# Side-chain substitutions in a minibinder for a CheW-like protein

The target is a CheW-like domain-containing protein from Nostocales.

Target sequence: MLPSLDSLLKTANTQSLFDIPLEDNRRRLLSFPIGKYGNSVIALEQITEILRVNLDEILGVPEIPSSVLGAYNWRGEMLWLIDLEQMIGGASLYEQVPLSKQPIAIVIQLDNYCFAIVVKSVNEVELHDTTQIIPAKPGSFSTQLLPFITGYLPNGSTVFNPKAVVQFYV

Starting binder sequence: MTEEVFEKFKEKFLRRFENLPEESLKKFREFLVPYLEKIIKEGADEDYVESLALFVSRLKEFLTEKFAFERQ

Predicted starting complex, target first:
């Protein structure tokens, strides 16, 4: 038999004896380096797919900023590829990765946007308590990195904000 | 931007994306065109902005007429 109504009411009135809901704020986060900006993480639930990129198969678009690598044929769909480190203000992917190597695209879907950030490599999937994310303050991180993160973890990894890519025009 | 540069872009585009779904063309247009127009509006280098504006004009024409399924 399930607990009686009286038992439930007494539990609620003395509730703080045992805290309490187990924390279910842990999320699997993918870790990746952003050159001189250290490691960042993104929640796996925000990722549609992870794939290796053939740099010579990217269709560059004339006249656009070089941090927008171009369009890539992804499973018969057009995918925009972003050089994340360069967009933040760091080195170009083309200067860092020989054509014989395959960097990693992390495919992200946001509302009406489907794009990928391209990084030199990915580290591992980590399990983190997202209630421990500390908001980033001006002065704590480079001014170039700060718009692209929502905060950081106790281990120092920053938490990447994919919306910054869509909002980056200036 | 020269006509030659744009024509080479078109040839590469068609070769890479010969069978694009309509939704992919919509996403391309809805992301790329507004992004480039913002750069044009906010850009300080007049020569670059003029070149980019010409490219965007040609791109919009190309996407609308060659791949616009919604015209039907």
């Amino acid at each position: 038999m399930l607990p009686s109504l009286d038992s439930l009411l007494k539990t609620a009135n003395t509730q703080s004896l045992f805290d309490i809901p187990l924390e279910d704020n842990r999320r699997r986060l993918l870790s990746f380096p952003i050159g001189k900006y250290g490691n960042s993480v993104i929640a796996l639930e925000q990722i549609t797919e992870i794939l290796r990129v053939n740099l010579d198969e990217i269709l560059g678009v004339p006249e656009i900023p070089s941090s927008v690598l171009g369009a890539y044929n992804w499973r018969g769909e057009m995918l925009w590829l972003i050089d994340l480190e360069q967009m933040i203000g760091g080195a170009s992917l083309y200067e860092q990765v020989p054509l014989s190597k395959q960097p990693i695209a992390i495919v992200i879907q946001l509302d009406n946007y489907c794009f990928a950030i391209v990084v030199k490599s990915v580290n591992e999937v980590e399990l983190h308590d997202t209630t421990q994310i500390i908001p980033a303050k001006p002065g704590s991180f480079s001014t170039q990195l700060l718009p692209f993160i929502t905060g950081y973890l106790p281990n120092g990894s920053t938490v990447f904000n994919p919306k910054a890519v869509v909002q980056f025009y200036v | 931007m020269t006509e030659e540069v744009f024509e080479k872009f078109k040839e590469k585009f068609l070769r890479r994306f010969e069978n694009l779904p309509e939704e992919s063309l919509k996403k391309f247009r809805e992301f790329l065109v507004p992004y480039l127009e913002k750069i044009i509006k906010e850009g300080a280098d007049e020569d670059y902005v003029e070149s980019l504006a010409l490219f965007v004009s040609r791109l919009k024409e190309f996407l609308t007429e060659k791949f616009a399924f919604e015209r039907q």

All structures and effects on binding described here come from computational prediction, not from laboratory measurement.

## Round 1: Leu32Ala

Problem: Leu32, in the binder's second helix, rests against the target's Val61 and Trp80. What happens when it becomes alanine?

Solution: The substitution is predicted to weaken binding, so the starting design remains the baseline. The binder docks differently, with Ala32 only grazing target Leu59. A methyl group is probably too short to fill the space between Val61 and Trp80.

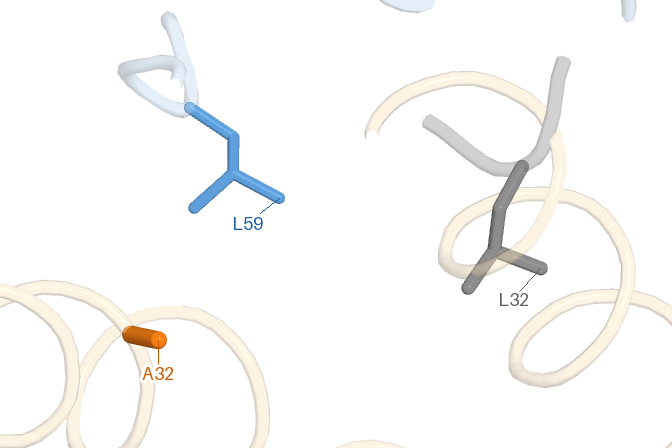
Leu32Ala near target Leu59, with the old binder laid onto the new pose; the old side chain is gray, the new one orange and the target blue. Throughout, dashed lines are the polar contacts of just the one model drawn; some don't hold up in repeat predictions, and the text doesn't count them.

## Round 2: Phe31Ser

Problem: Next door, binder Phe31 meets the target's Trp80 and Tyr113. How does a small, polar serine fare there?

Solution: Predicted binding weakens, and Phe31 stays. Ser31 finds no lasting partner, the binder shifts, and its Phe9, Phe13 and Phe17 lose touch with target Val61, Met78 and Ala71, respectively. The ring seems to help seat the whole binder.

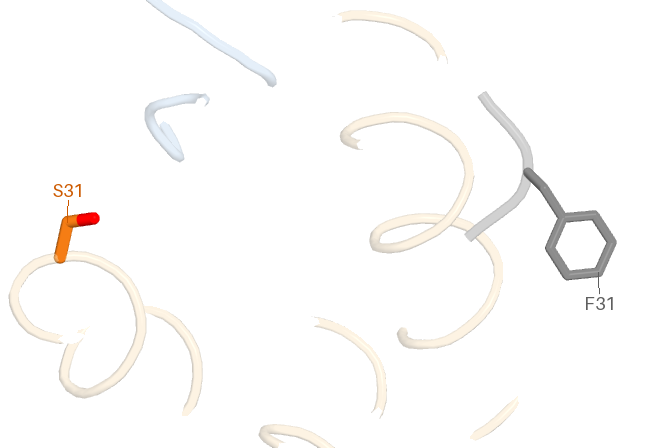
Phe31Ser, with the old binder laid onto the new pose and no target residue near enough to draw.

## Round 3: Phe13Ile

Problem: Phe13, in the binder's first helix, lies against target Leu59 and Met78. What does isoleucine, also hydrophobic, do in its place?

Solution: It is predicted to weaken binding greatly and is dropped. The variant cannot be placed reliably on the target, so its contacts are unknown. A shorter, branched side chain may fail to span Leu59 and Met78.

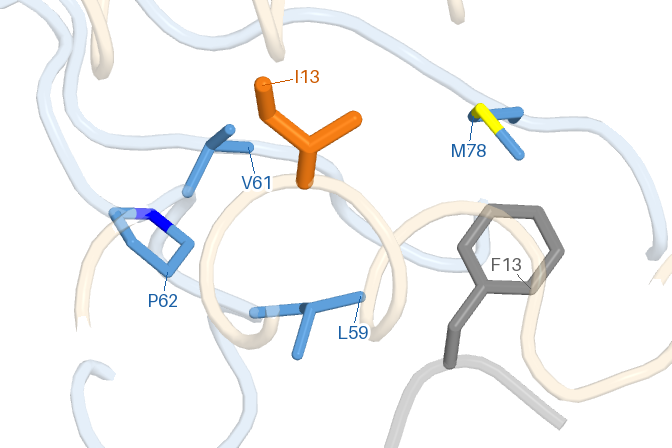
Phe13Ile laid onto the earlier design's pose, with target Leu59, Val61, Pro62 and Met78.

## Round 4: Phe9Leu

Problem: One turn earlier, binder Phe9 covers the target's Leu59, Val61 and Pro62. How does leucine compare?

Solution: Weaker binding is predicted, and the baseline stands. No trustworthy docking arrangement emerges, so any reason is tentative, but leucine may cover this nonpolar loop less fully than a broad ring does.

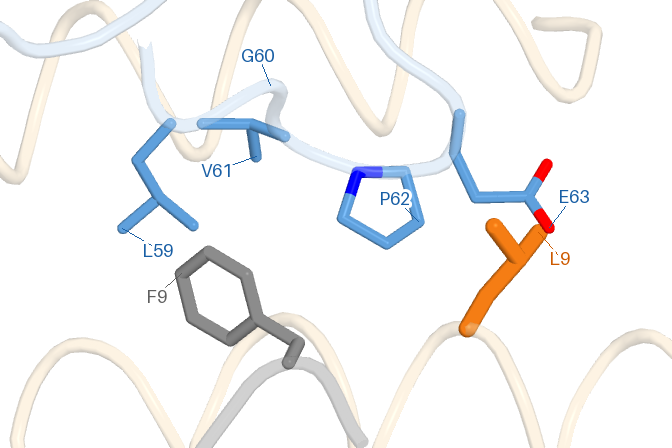
Phe9Leu laid onto the earlier design's pose, with target Leu59 through Glu63.

## Round 5: Arg16Leu

Problem: Arg16, in the binder's first helix, hydrogen-bonds to the backbone of target Asp56 and Glu57, while its own backbone bonds to target Asn73. What follows from putting leucine here?

Solution: This is predicted to strengthen binding greatly, and the variant becomes the baseline. Leu16 gives up those bonds and settles against target Glu57 and Leu59, while binder Lys12 gains hydrogen bonds to the backbone of target Asp56 and Ile58. Leucine plausibly extends the nonpolar cover over Leu59 and leaves room for Lys12.

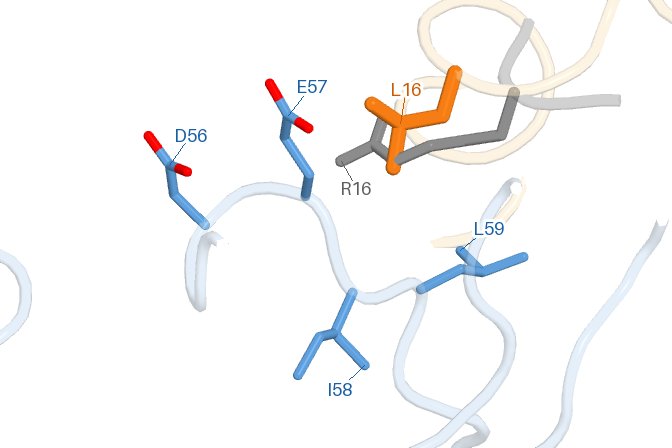
Arg16Leu beside target Asp56, Glu57, Ile58 and Leu59.

## Round 6: Leu16Met

Problem: Binder Leu16 now touches target Glu57 and Leu59. What if it becomes the longer, unbranched methionine?

Solution: Methionine is predicted to weaken binding, so leucine is retained. Met16 keeps both partners, reaches target Ile58 and bonds through its backbone to target Asn73. These added contacts do not explain the loss, though holding a flexible chain still may carry a cost.

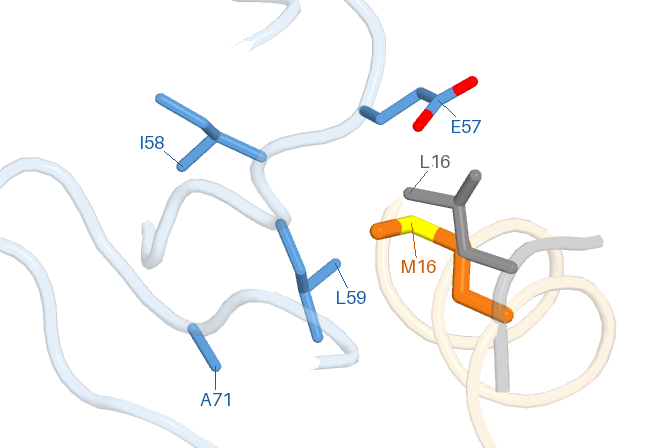
Leu16Met with target Glu57, Ile58, Leu59 and Ala71.

## Round 7: Phe13Trp

Problem: Binder Phe13 bridges target Leu59 and Met78. What does the larger ring system of tryptophan do?

Solution: Binding is predicted to weaken sharply, and Phe13 stays. Trp13 touches Leu59 but not Met78, and binder Phe28 loses target Ala71 and Trp80. The extra bulk probably disturbs neighboring packing. Taken with isoleucine, this suggests a site that selects for shape as well as hydrophobicity.

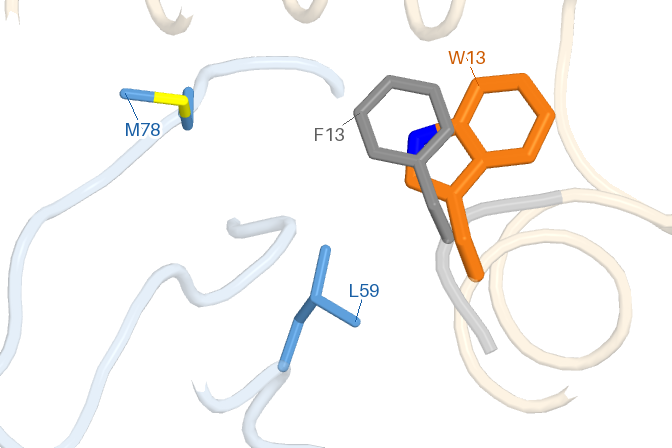
Phe13Trp with target Leu59 and Met78.

## Round 8: Pro34Leu

Problem: Pro34, in the binder's second helix, has no consistent contact with the target. Does changing it to leucine matter?

Solution: Leucine is predicted to strengthen binding and joins Leu16 in the baseline. Leu34 only brushes target Tyr113 and Val170. Elsewhere, binder Met1, Phe28 and Phe31 gain contact with target Pro62, Val61 and Val170, respectively, while binder Leu36 leaves target Ile64 and binder Ser51 loses its hydrogen bond to target Glu63. Proline lacks the backbone hydrogen that a helix uses for bonding, so the benefit may come from a more regular helix.

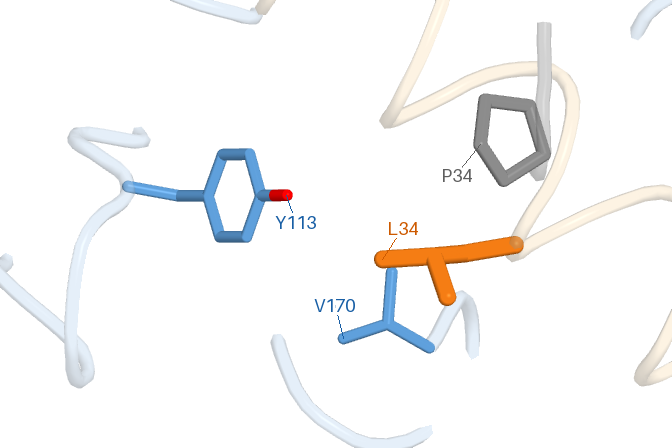
Pro34Leu near target Tyr113 and Val170.

## Round 9: Phe55Tyr

Problem: Phe55, in the binder's third helix, sits on target Val61 and Pro62. What is the effect of adding tyrosine's hydroxyl?

Solution: The prediction is weaker binding, leaving the baseline as it is. Tyr55 keeps both contacts and adds target Glu63, to which binder Ser51 bonds again. The contacts alone give no reason, but partly burying a hydroxyl could be costly.

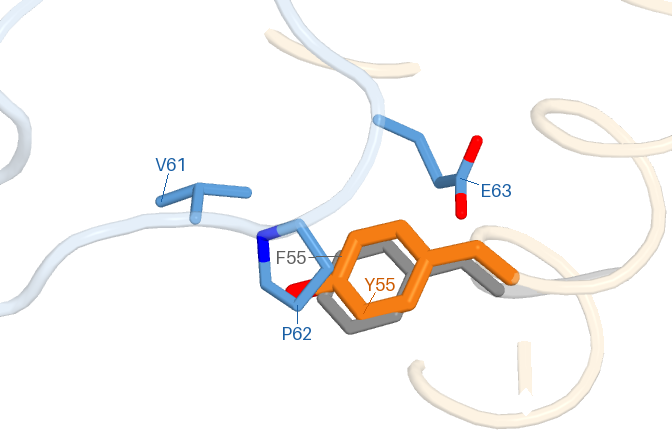
Phe55Tyr with target Val61, Pro62 and Glu63.

## Round 10: Phe31Tyr

Problem: In the current baseline, binder Phe31 contacts target Trp80, Tyr169 and Val170. How does tyrosine fare at this position?

Solution: Predicted binding is about the same, and Phe31 is kept. Tyr31 holds on to Trp80 and trades the other partners for target Tyr113. Unlike serine, it preserves an aromatic ring against Trp80, which may be what counts.

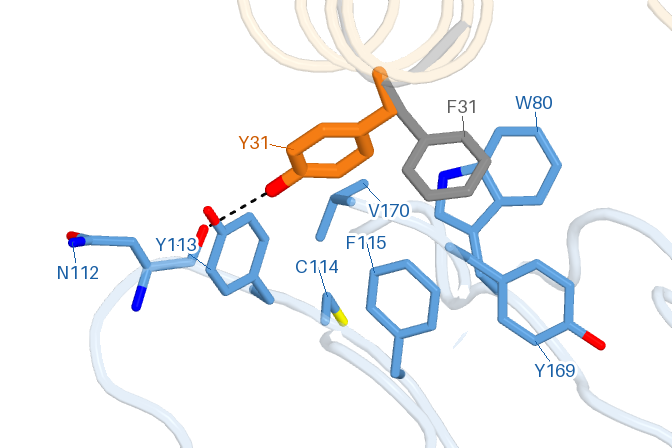
Phe31Tyr among target residues including Trp80, Tyr113, Tyr169 and Val170.

## Round 11: Phe31Trp

Problem: Suppose binder Phe31, against the same Trp80, Tyr169 and Val170 of the target, grows to tryptophan. What then?

Solution: Little change in binding is predicted, so the baseline holds. Trp31 meets target Trp80, Tyr113 and Phe115. Binder Lys38 gains a hydrogen bond to the backbone of target Phe168, while binder Tyr35 loses target Tyr169. This site appears roomier than the one around binder Phe13.

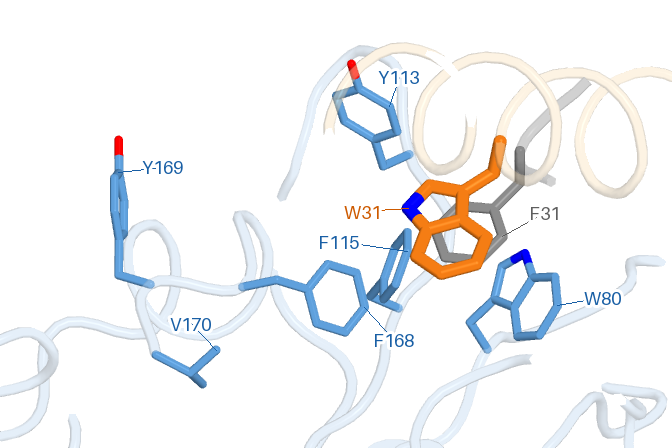
Phe31Trp with target Trp80, Tyr113, Phe115 and Phe168 through Val170.

## Round 12: Phe17Ile

Problem: Phe17, in the loop after the binder's first helix, touches target Leu59, Ala71, Tyr72, Asn73 and Met78. What would you expect from isoleucine?

Solution: It is predicted to leave binding roughly unchanged and is not adopted. Ile17 retains only Met78, which binder Leu16 now also reaches, and binder Ser51 bonds to target Glu63. Binder Met1 loses target Pro62, and binder Lys12 loses target Ile58 and Leu59. The gains may offset the losses, or Phe17 may contribute less than its reach suggests.

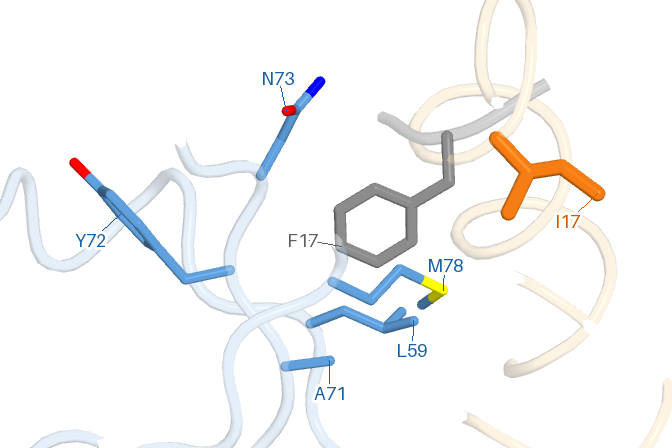
Phe17Ile with target Leu59, Ala71, Tyr72, Asn73 and Met78.

## Round 13: Leu16Lys

Problem: Binder Leu16 leans on target Glu57 and Leu59. How does positively charged lysine compare?

Solution: Binding is predicted to hold about level, and Leu16 remains. Lys16 keeps both contacts and hydrogen-bonds to the backbone of target Asp56. Binder Met1, Lys12 and Ser51 change contacts as in the previous round. Charge alone is therefore unlikely to explain arginine's showing. Reaching Leu59 may help, though methionine indicates that this is not sufficient.

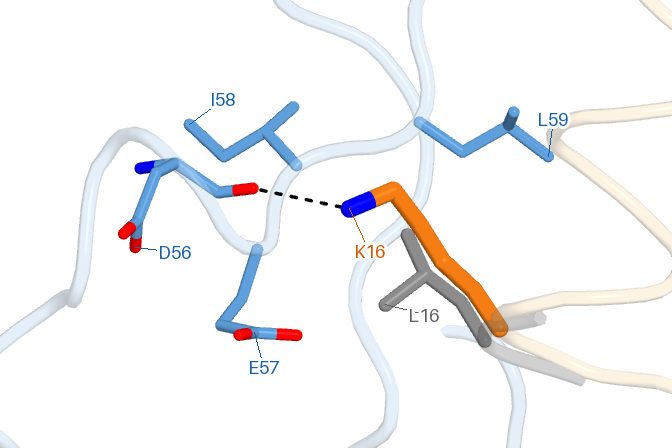
Leu16Lys beside target Asp56 through Leu59.

## Round 14: Phe55His

Problem: Binder Phe55 lies over target Val61 and Pro62. What happens with histidine's smaller, more polar ring?

Solution: Histidine is predicted to weaken binding and is set aside. His55 keeps Pro62 but loses Val61, although binder Phe28 gains target Leu59 and binder Ser51 bonds to target Glu63. Both tyrosine and histidine point toward a preference for a wholly nonpolar ring here.

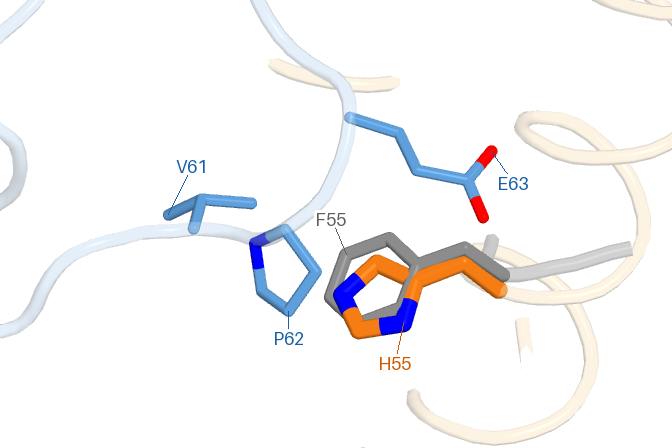
Phe55His with target Val61, Pro62 and Glu63.

## Round 15: Lys12Met

Problem: Lys12, in the binder's first helix, hydrogen-bonds to the backbone of target Ile58 and touches target Leu59. What does uncharged methionine change?

Solution: Predicted binding hardly moves, so Lys12 stays. Met12 keeps Leu59 without the hydrogen bond. Binder Ser51 bonds to target Glu63, while binder Met1 and Leu32 lose target Pro62 and Val61, respectively. The lysine's bond seems dispensable, perhaps because water can replace it.

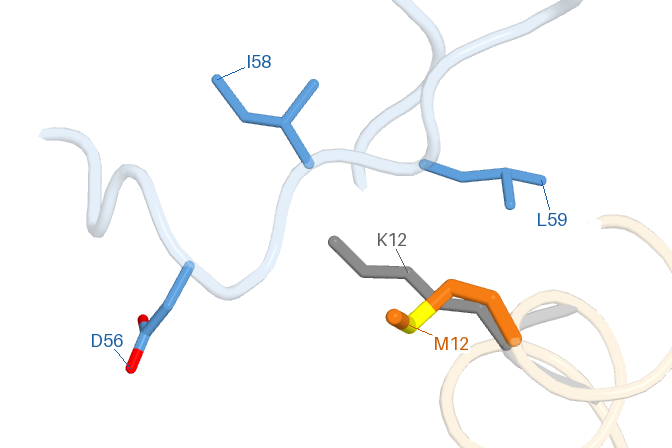
Lys12Met near target Asp56, Ile58 and Leu59.

## Round 16: Lys38Ser

Problem: Lys38, in the binder's second helix, stretches along target Phe168, Tyr169 and Val170. What comes of shortening it to serine?

Solution: No appreciable change in binding is predicted, and the baseline keeps lysine. Ser38 touches only Val170, which suggests that the longer side chain's other contacts at the end of the target chain add little.

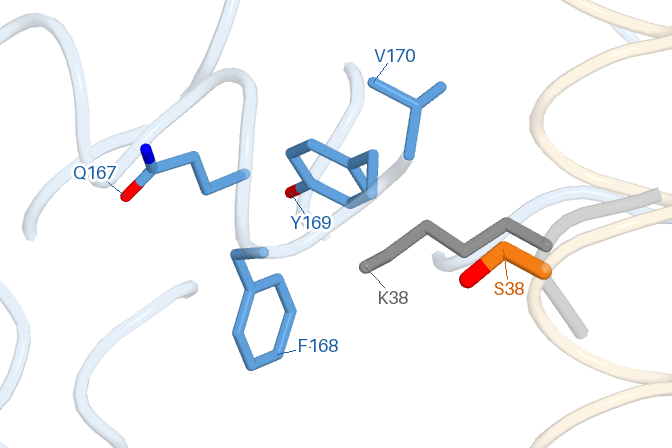
Lys38Ser with target Gln167 through Val170.

## Round 17: Leu20Val

Problem: Leu20, in the loop leading to the binder's second helix, contacts target Gly76 and Met78. How does the shorter valine fare?

Solution: Valine is predicted to strengthen binding and enters the baseline. Val20 touches only Met78, but binder Ser24 now meets target Glu77 and hydrogen-bonds to the backbone of Met78. The smaller side chain may let the start of the second helix approach this target strand.

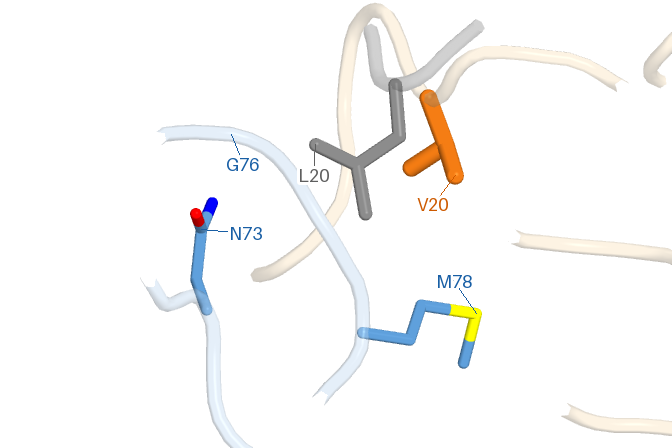
Leu20Val near target Asn73, Gly76 and Met78.

## Arg16Leu + Leu20Val + Pro34Leu

The best design of the series carries Arg16Leu + Leu20Val + Pro34Leu. It is predicted to bind far more strongly than the starting design, and its interface is modelled with confidence.

Final binder sequence: MTEEVFEKFKEKFLRLFENVPEESLKKFREFLVLYLEKIIKEGADEDYVESLALFVSRLKEFLTEKFAFERQ

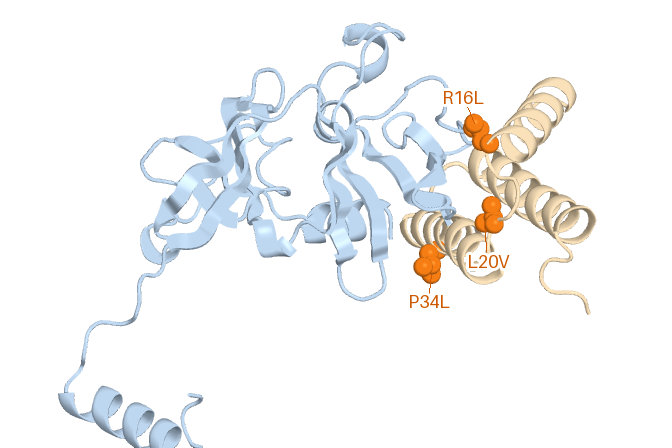
The whole final complex, with the target pale blue, the binder pale orange and the side chains that differ from the start as orange spheres.

## What does this target want from a binder?

The predictions favor close nonpolar cover over the target's loop residues Leu59, Val61 and Pro62 and its strand residues Met78 and Trp80. Among the binder positions tested, 9, 13, 31, 32 and 55 carry this interface. Phenylalanine is preferred at 9, 55 and especially 13, and leucine at 32, while 31 accepts phenylalanine, tyrosine or tryptophan.

Around that core, the predictions favor leucine or lysine at binder position 16, valine at 20 and leucine over proline at 34. Positions 12, 17 and 38 each tolerate the one substitution tried, despite losing contacts, so a residue's reach is a poor guide to its worth.

The binder changes to avoid, judging by predicted binding, are smaller side chains at 9, 31 or 32, polar rings at 55, arginine or methionine at 16, and either isoleucine or tryptophan in place of Phe13.